Interviewer: The target is heat shock protein HslJ: MMTDAGRLTRWLLIAVPVPGISWAAALSADRAAQRVPLMGQVWVLRDLQNDRVARSRPEAATIAFFKGHVIAGTVSCNSVGGRELTWTAKTSSSGTFSHDASQATIMTVVGCPKVEALRLGGRFWEMMKTASAWSIAGATLTISFSDRTTASLMPAPIGTPHDSRRNGR

The starting minibinder is: MIRRRYRMREPDGRLNPNSVDRAAERVAREFQVLDGIAVIDPSGRTAVLDLRVRDRAGEVREAVVELTLED

Predicted structure:
């Protein structure tokens, strides 16, 4: 018979987690998951339908969400908008889209020099006609389409670092 | 006022922002496109571009370009 009470004692001590450490890690993860709000960002397309070509063309498309359920964005160097597509939130990090088939799509028409960015941005906005849901995890916005494919977007960098004494730009 | 009508073939069966850009490129073969607004009908079967263009004499003119989807 083993009288190794130290082995049993060591196991009991090891089996008791330190609650404060576990709580701190969980709270940190939860806060990180909720840090990027849907509104107030310009979301830049990174992946479309499992195609990462958007990463090489960051100017292809952007989308932004505004008060009043308004959505606007860009196709390359042109703006796109209208009230065909609107958004709703179910939580601070998830929600849906609503489509009004009676509304037109409005865009600007200026010459865009990058044809491939224009094509990719146009495809993104065409897919948005089937957008059903949005969710945010960390800094990534995911938009789900009716064919079960997705788009992934990231916030645009907030300004380039600048020297306040530069020109009056 | 300048008027143009284009029939557009689209693989996805709807006019889209790329349709608008291709139409603007067609216009750009005759005029310098300065700016404009496009409205794509919700059906995706028609669109209208209302453009400001510069002709070869240097005059700014209005152009209306009507797009229809070719089946």

Designer: All structures and binding outcomes here are computed, and none has been measured.

Interviewer: Take L51E. The binder's strand residue L51 rests against target V109. Is predicted binding stronger or weaker?

Designer: Weaker. E51 yields no reliable pose, so its contacts are unknown. A charge probably suits that nonpolar valine poorly.

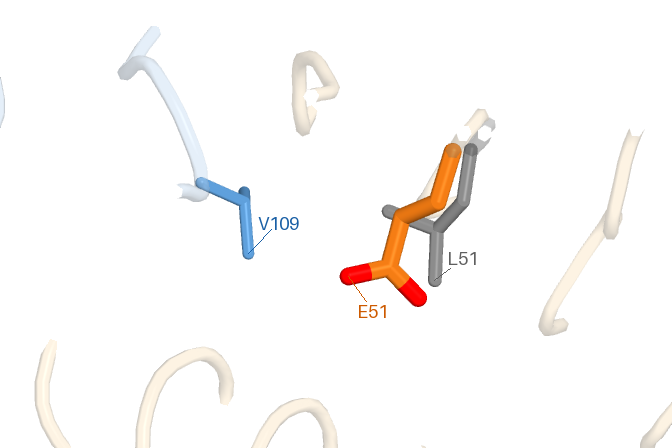
L51E beside target V109, with the old side chain gray, the new one orange and the target blue. In every panel, a dashed line is a polar contact in that particular model; the description keeps to bonds found in a majority of the models.

Interviewer: Binder loop residue L15 only grazes target E126. How does the prediction sort L15F: stronger, weaker or unchanged?

Designer: Essentially unchanged. F15 finds no lasting partner, so the ring seems to add little. Binder R14 loses its salt bridge to E126 without evident net cost.

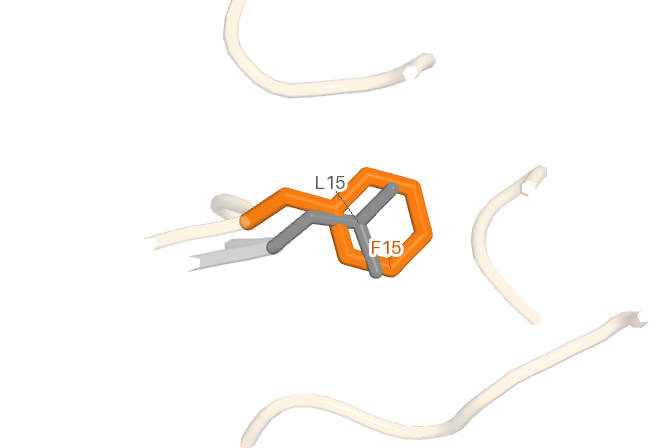
L15F, with no target residue close enough to draw.

Interviewer: D21, in the binder's first helix, lies against target L118. Is D21S predicted to be enhancing, neutral or detrimental?

Designer: Strongly enhancing, and it becomes the template. S21 still meets L118, while binder N16 gains target K129, and the binder's R14 and P17 lose contacts with E126 and M107, respectively. The likely benefit is removing a charge from a hydrophobic surface.

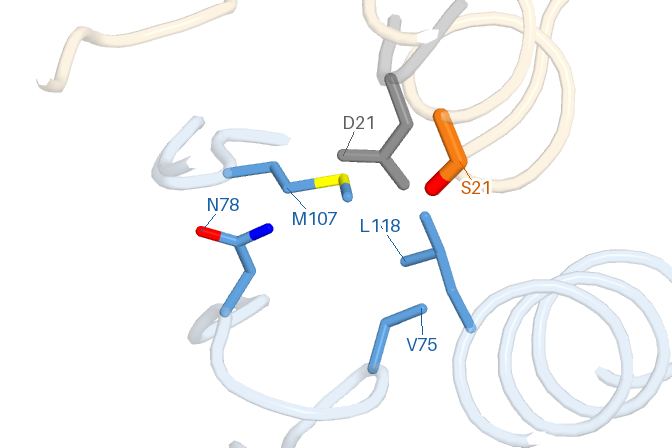
D21S among target V75, N78, M107 and L118.

Interviewer: Binder loop residue N16 touches target E126 and K129. Should we expect stronger or weaker binding from N16S?

Designer: Neither; about equal. The shorter serine keeps E126 but loses K129, which this template appears to tolerate.

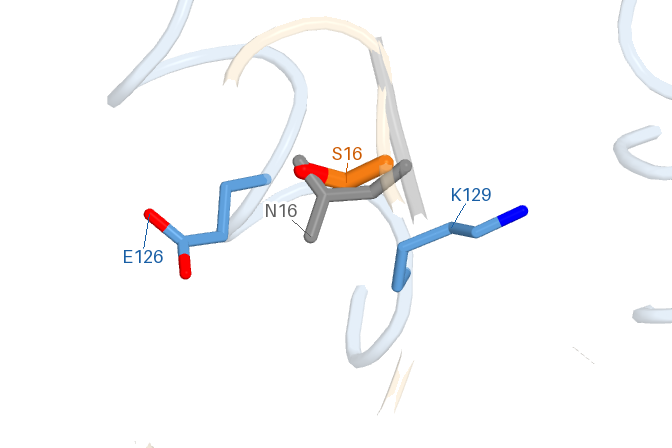
N16S beside target E126 and K129.

Interviewer: Binder P42 nestles against the target loop from A101 to A104. Where does the prediction put P42S?

Designer: Among the much weaker binders. S42 touches target E84 and A101 and hydrogen-bonds to the A101 backbone, but leaves the rest of that loop. Binder N18 also loses its hydrogen bond to target E126. Proline's compact, rigid ring probably holds the fit.

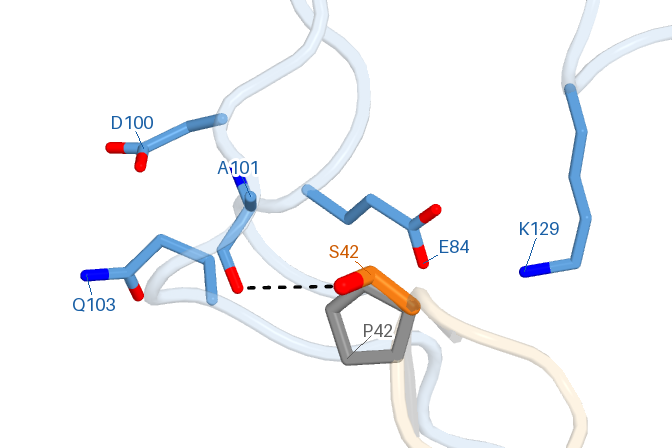
P42S, with the old binder laid onto the new pose, near target E84, D100, A101, Q103 and K129.

Interviewer: Binder loop residue R9 has no consistent target partner. How would you classify R9P's computed effect?

Designer: Detrimental. P9 has no partner either, though binder N16 loses target K129. The contacts explain little; proline may distort the loop.

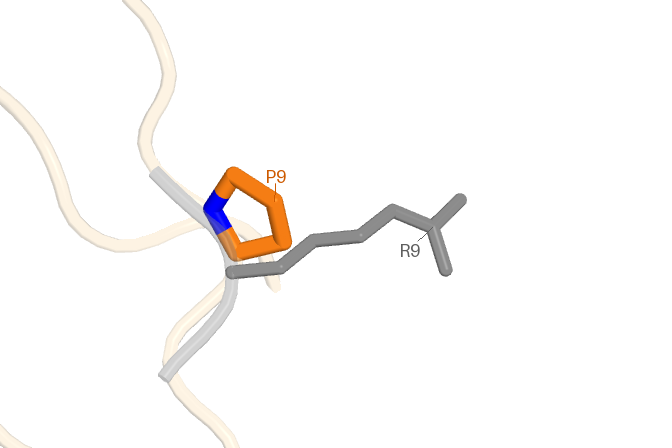
R9P, with no target residue within drawing range.

Interviewer: Binder helix residue E25 forms a salt bridge with target R119. Is E25Y stronger or weaker in the model?

Designer: Far weaker. Y25 reaches target L118 and hydrogen-bonds to the C112 backbone, but the bridge disappears, as do the binder's N16 contact with K129 and N18 bond to E126. The new contacts apparently cannot compensate.

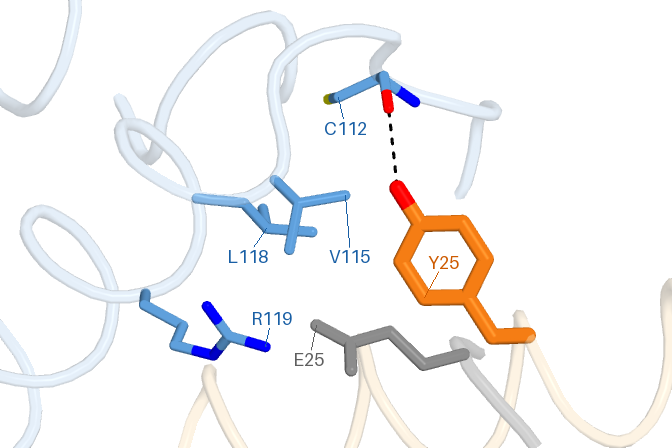
E25Y near target C112, V115, L118 and R119.

Interviewer: Binder strand residue V33 leans on target V110. Which predicted bin takes V33I?

Designer: No change. I33 merely brushes target V109 and G111, suggesting the extra carbon has no pocket to fill.

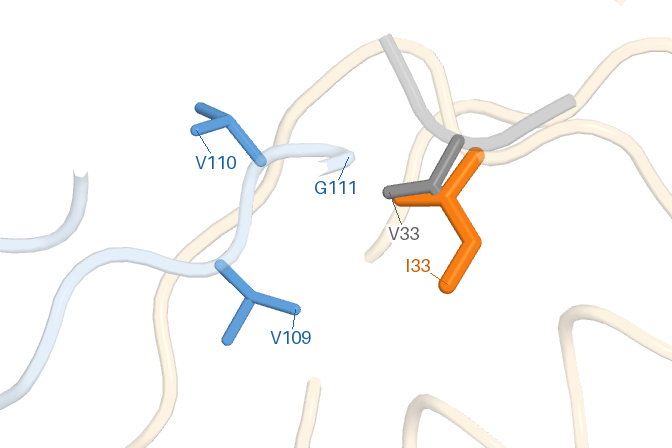
V33I beside target V109, V110 and G111.

Interviewer: Back to binder E25, paired with target R119. Does E25F enhance predicted affinity, leave it alone or reduce it?

Designer: It reduces it sharply. F25 touches target V115 and cannot form the salt bridge. Both aromatics remove the charge and add bulk, so either could be responsible.

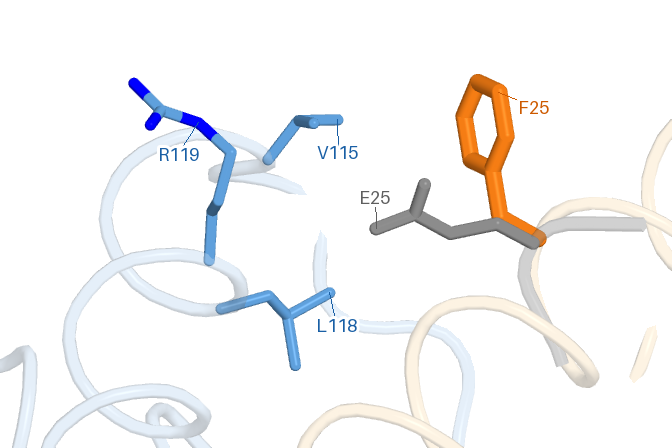
E25F near target V115, L118 and R119.

Interviewer: Binder helix residue N18 sits against target G122 and hydrogen-bonds to E126. Stronger or weaker predicted binding for N18L?

Designer: Much weaker. Leucine is similar in size and retains G122, but its side chain cannot hydrogen-bond. That points to the amide's bond with E126 as what matters.

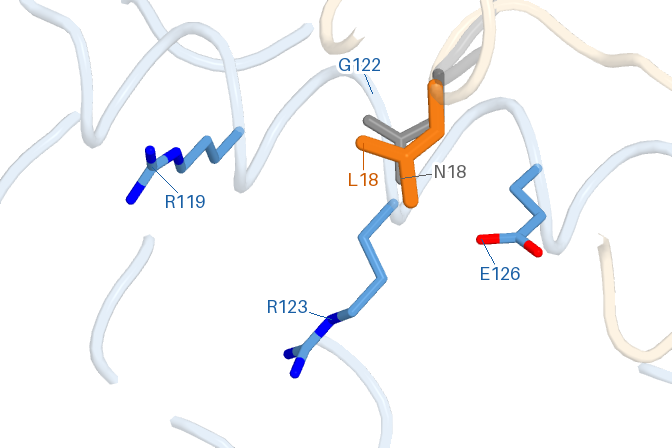
N18L among target R119, G122, R123 and E126.

Interviewer: Binder S21 contacts target L118. How does the model sort S21L?

Designer: As a stronger binder, and it is the new template. L21 spans target V75, M107 and L118. Binder P17 regains M107, although binder L49 loses target V109. Having shed aspartate's charge, this position now seems to benefit from filling the hydrophobic patch.

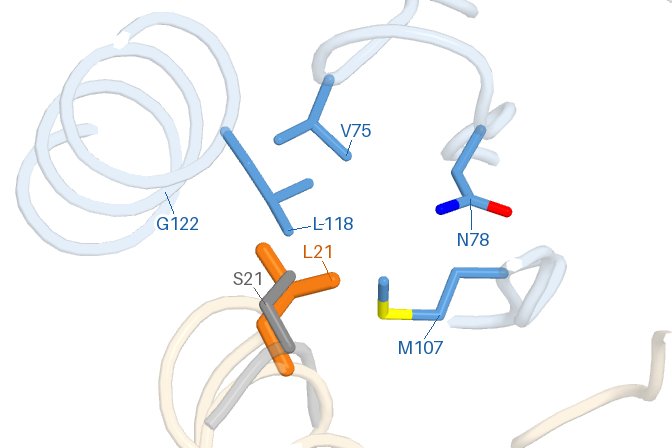
S21L among target V75, N78, M107, L118 and G122.

Interviewer: Binder loop residue S43 makes no regular contact with the target. What is the predicted effect of S43A?

Designer: Neutral. A43 only skims target A101, so the hydroxyl seems dispensable.

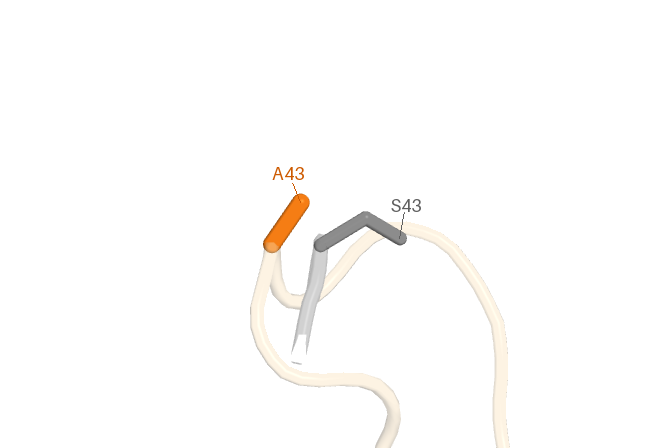
S43A, with no target residue near enough to show.

Interviewer: Now N16S on the L21 template, where binder N16 still touches target E126 and K129. Stronger or weaker in the prediction?

Designer: Far weaker. S16 keeps both partners, so the contacts do not explain it. The same mutation was neutral alongside S21, a warning that tolerance may not transfer between templates.

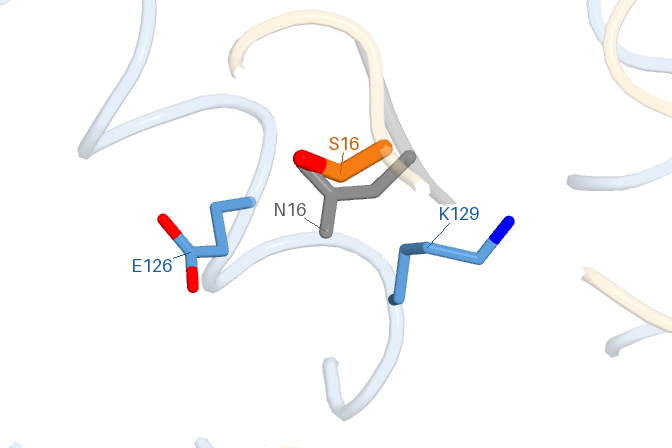
N16S on the L21 template, beside target E126 and K129.

Interviewer: And N16T, replacing that same asparagine against E126 and K129? Which bin is predicted?

Designer: Much weaker binder. T16 hardly reaches E126, binder N18 loses its bond to that residue, and binder L21 slips off target V75. With serine also unfavorable, this template may need asparagine's particular shape just ahead of the helix.

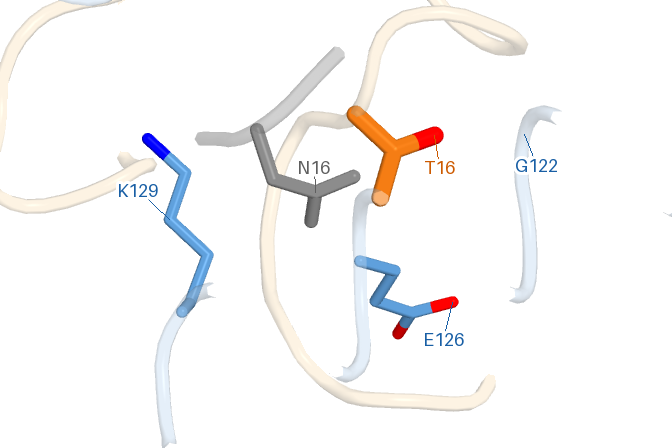
N16T near target G122, E126 and K129.

Interviewer: Binder P42 currently meets target A101, S102 and Q103. How do you classify the mutation P42F for expected affinity?

Designer: Strongly detrimental, with no trustworthy pose to inspect. Both a small polar replacement and a large nonpolar one fare poorly, which suggests proline's geometry is what counts.

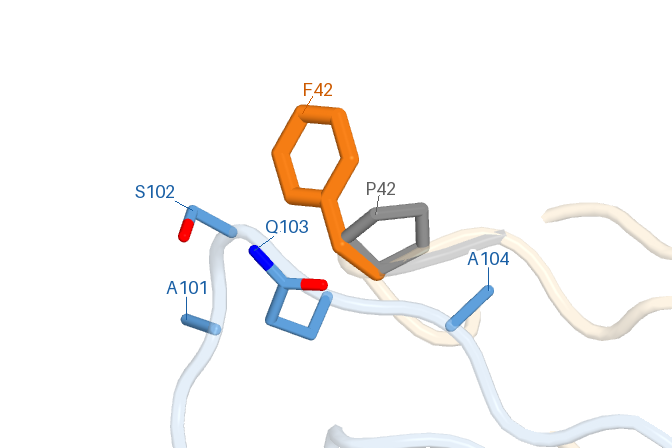
P42F beside target A101, S102, Q103 and A104.

Interviewer: Binder strand residue V39 lightly touches target A104, T105 and I106. Is V39I modelled as stronger or weaker?

Designer: Neither. I39 keeps the same glancing contacts, and both side chains are branched, nonpolar and well suited to a strand.

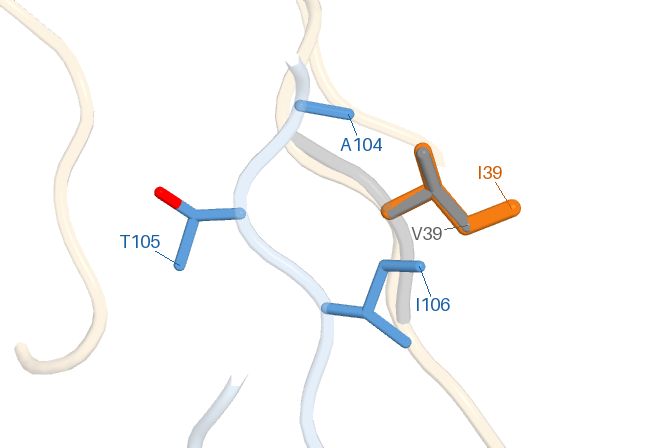
V39I beside target A104, T105 and I106.

Interviewer: Binder I37, on that strand, skirts target I106 through V109. Where does the prediction place I37N?

Designer: With the far weaker binders. N37 still brushes M107 through V109 but loses I106, which binder V39 now presses against. Such light contacts explain little. Asparagine favors strands less than isoleucine and may unsettle the pairing with the target.

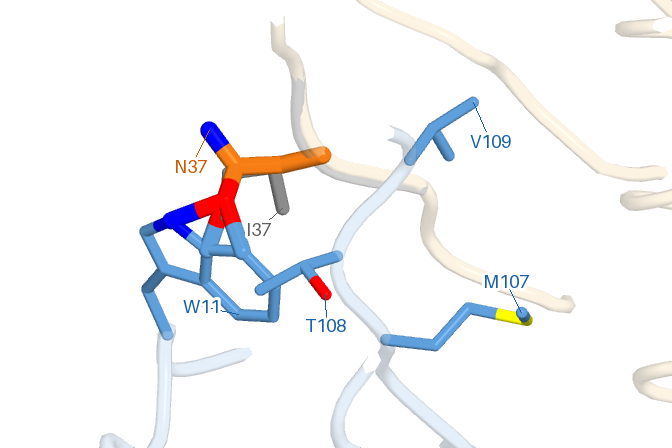
I37N, with the old binder laid onto the new pose, near target W11, M107, T108 and V109.

Interviewer: Binder P17, early in the first helix, lies against target M107 and W125. Is P17R computed to help, hurt or do nothing?

Designer: It hurts greatly. R17 gains a salt bridge to target E84 and touches V80, T105 and M107, but loses W125, while binder L21 loses V75. A long, charged side chain probably disrupts the close nonpolar fit.

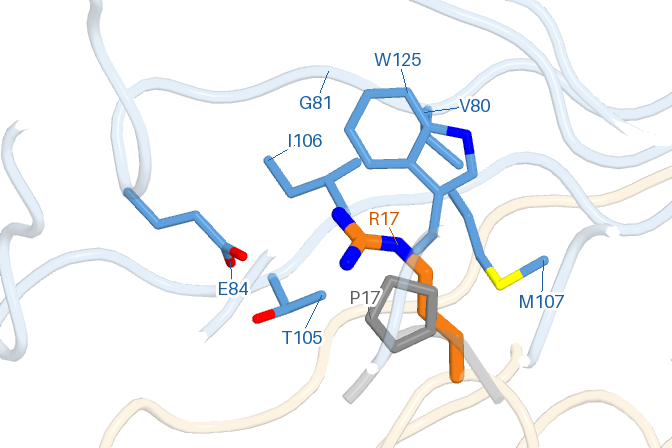
P17R among target V80, G81, E84, T105, I106, M107 and W125.

Interviewer: Binder I40 holds target T105 through both a backbone hydrogen bond and packing. Stronger or weaker predicted binding with I40S?

Designer: Far weaker, and the pose is too uncertain to read. Serine could make the same backbone bond, so isoleucine's bulk and strand preference probably matter.

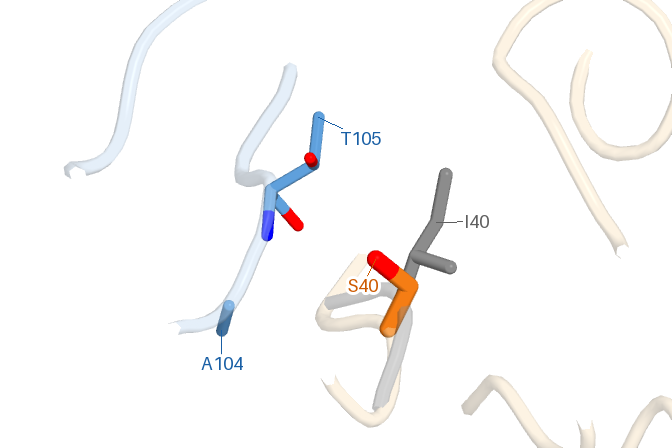
I40S, with the variant laid onto the template's pose, beside target A104 and T105.

Interviewer: Which candidate comes out best overall?

Designer: The one carrying D21L, reached through D21S and then S21L. It is predicted to bind far better than the start, with a confidently modelled interface.

Its sequence is: MIRRRYRMREPDGRLNPNSVLRAAERVAREFQVLDGIAVIDPSGRTAVLDLRVRDRAGEVREAVVELTLED

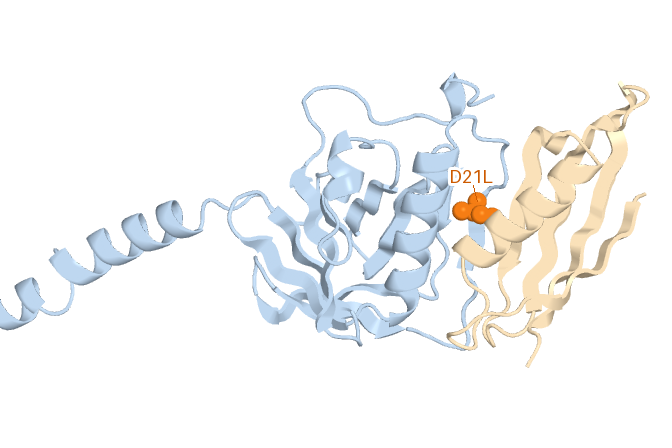
The final complex, with the target pale blue, the binder pale orange and the changed side chain as orange spheres.

Interviewer: What does this target want from a binder?

Designer: The predictions favor a paired strand beside a well-seated helix. Binder G36, A38 and I40 make backbone hydrogen bonds to target V109, M107 and T105. Supporting them are isoleucines at binder positions 37 and 40, proline at 42 against the target's A101 loop, and leucine at 51 against V109.

In the binder's helix, P17, V20 and L21 cover the target's hydrophobic patch around M107, with leucine preferred over serine and aspartate at 21. Target E126 takes polar partners: binder N18 supplies a hydrogen bond and R22 a salt bridge, with asparagine favored at 16. Glutamate beats aromatics at binder position 25, where it paired with target R119 in the S21 template.

The predictions disfavor charges against the nonpolar surfaces, polar replacements for those isoleucines, nonpolar replacements for N18 or E25, replacing P17 or P42, and proline at binder position 9. The mutations tried at peripheral binder positions 15, 33, 39 and 43 make little predicted difference.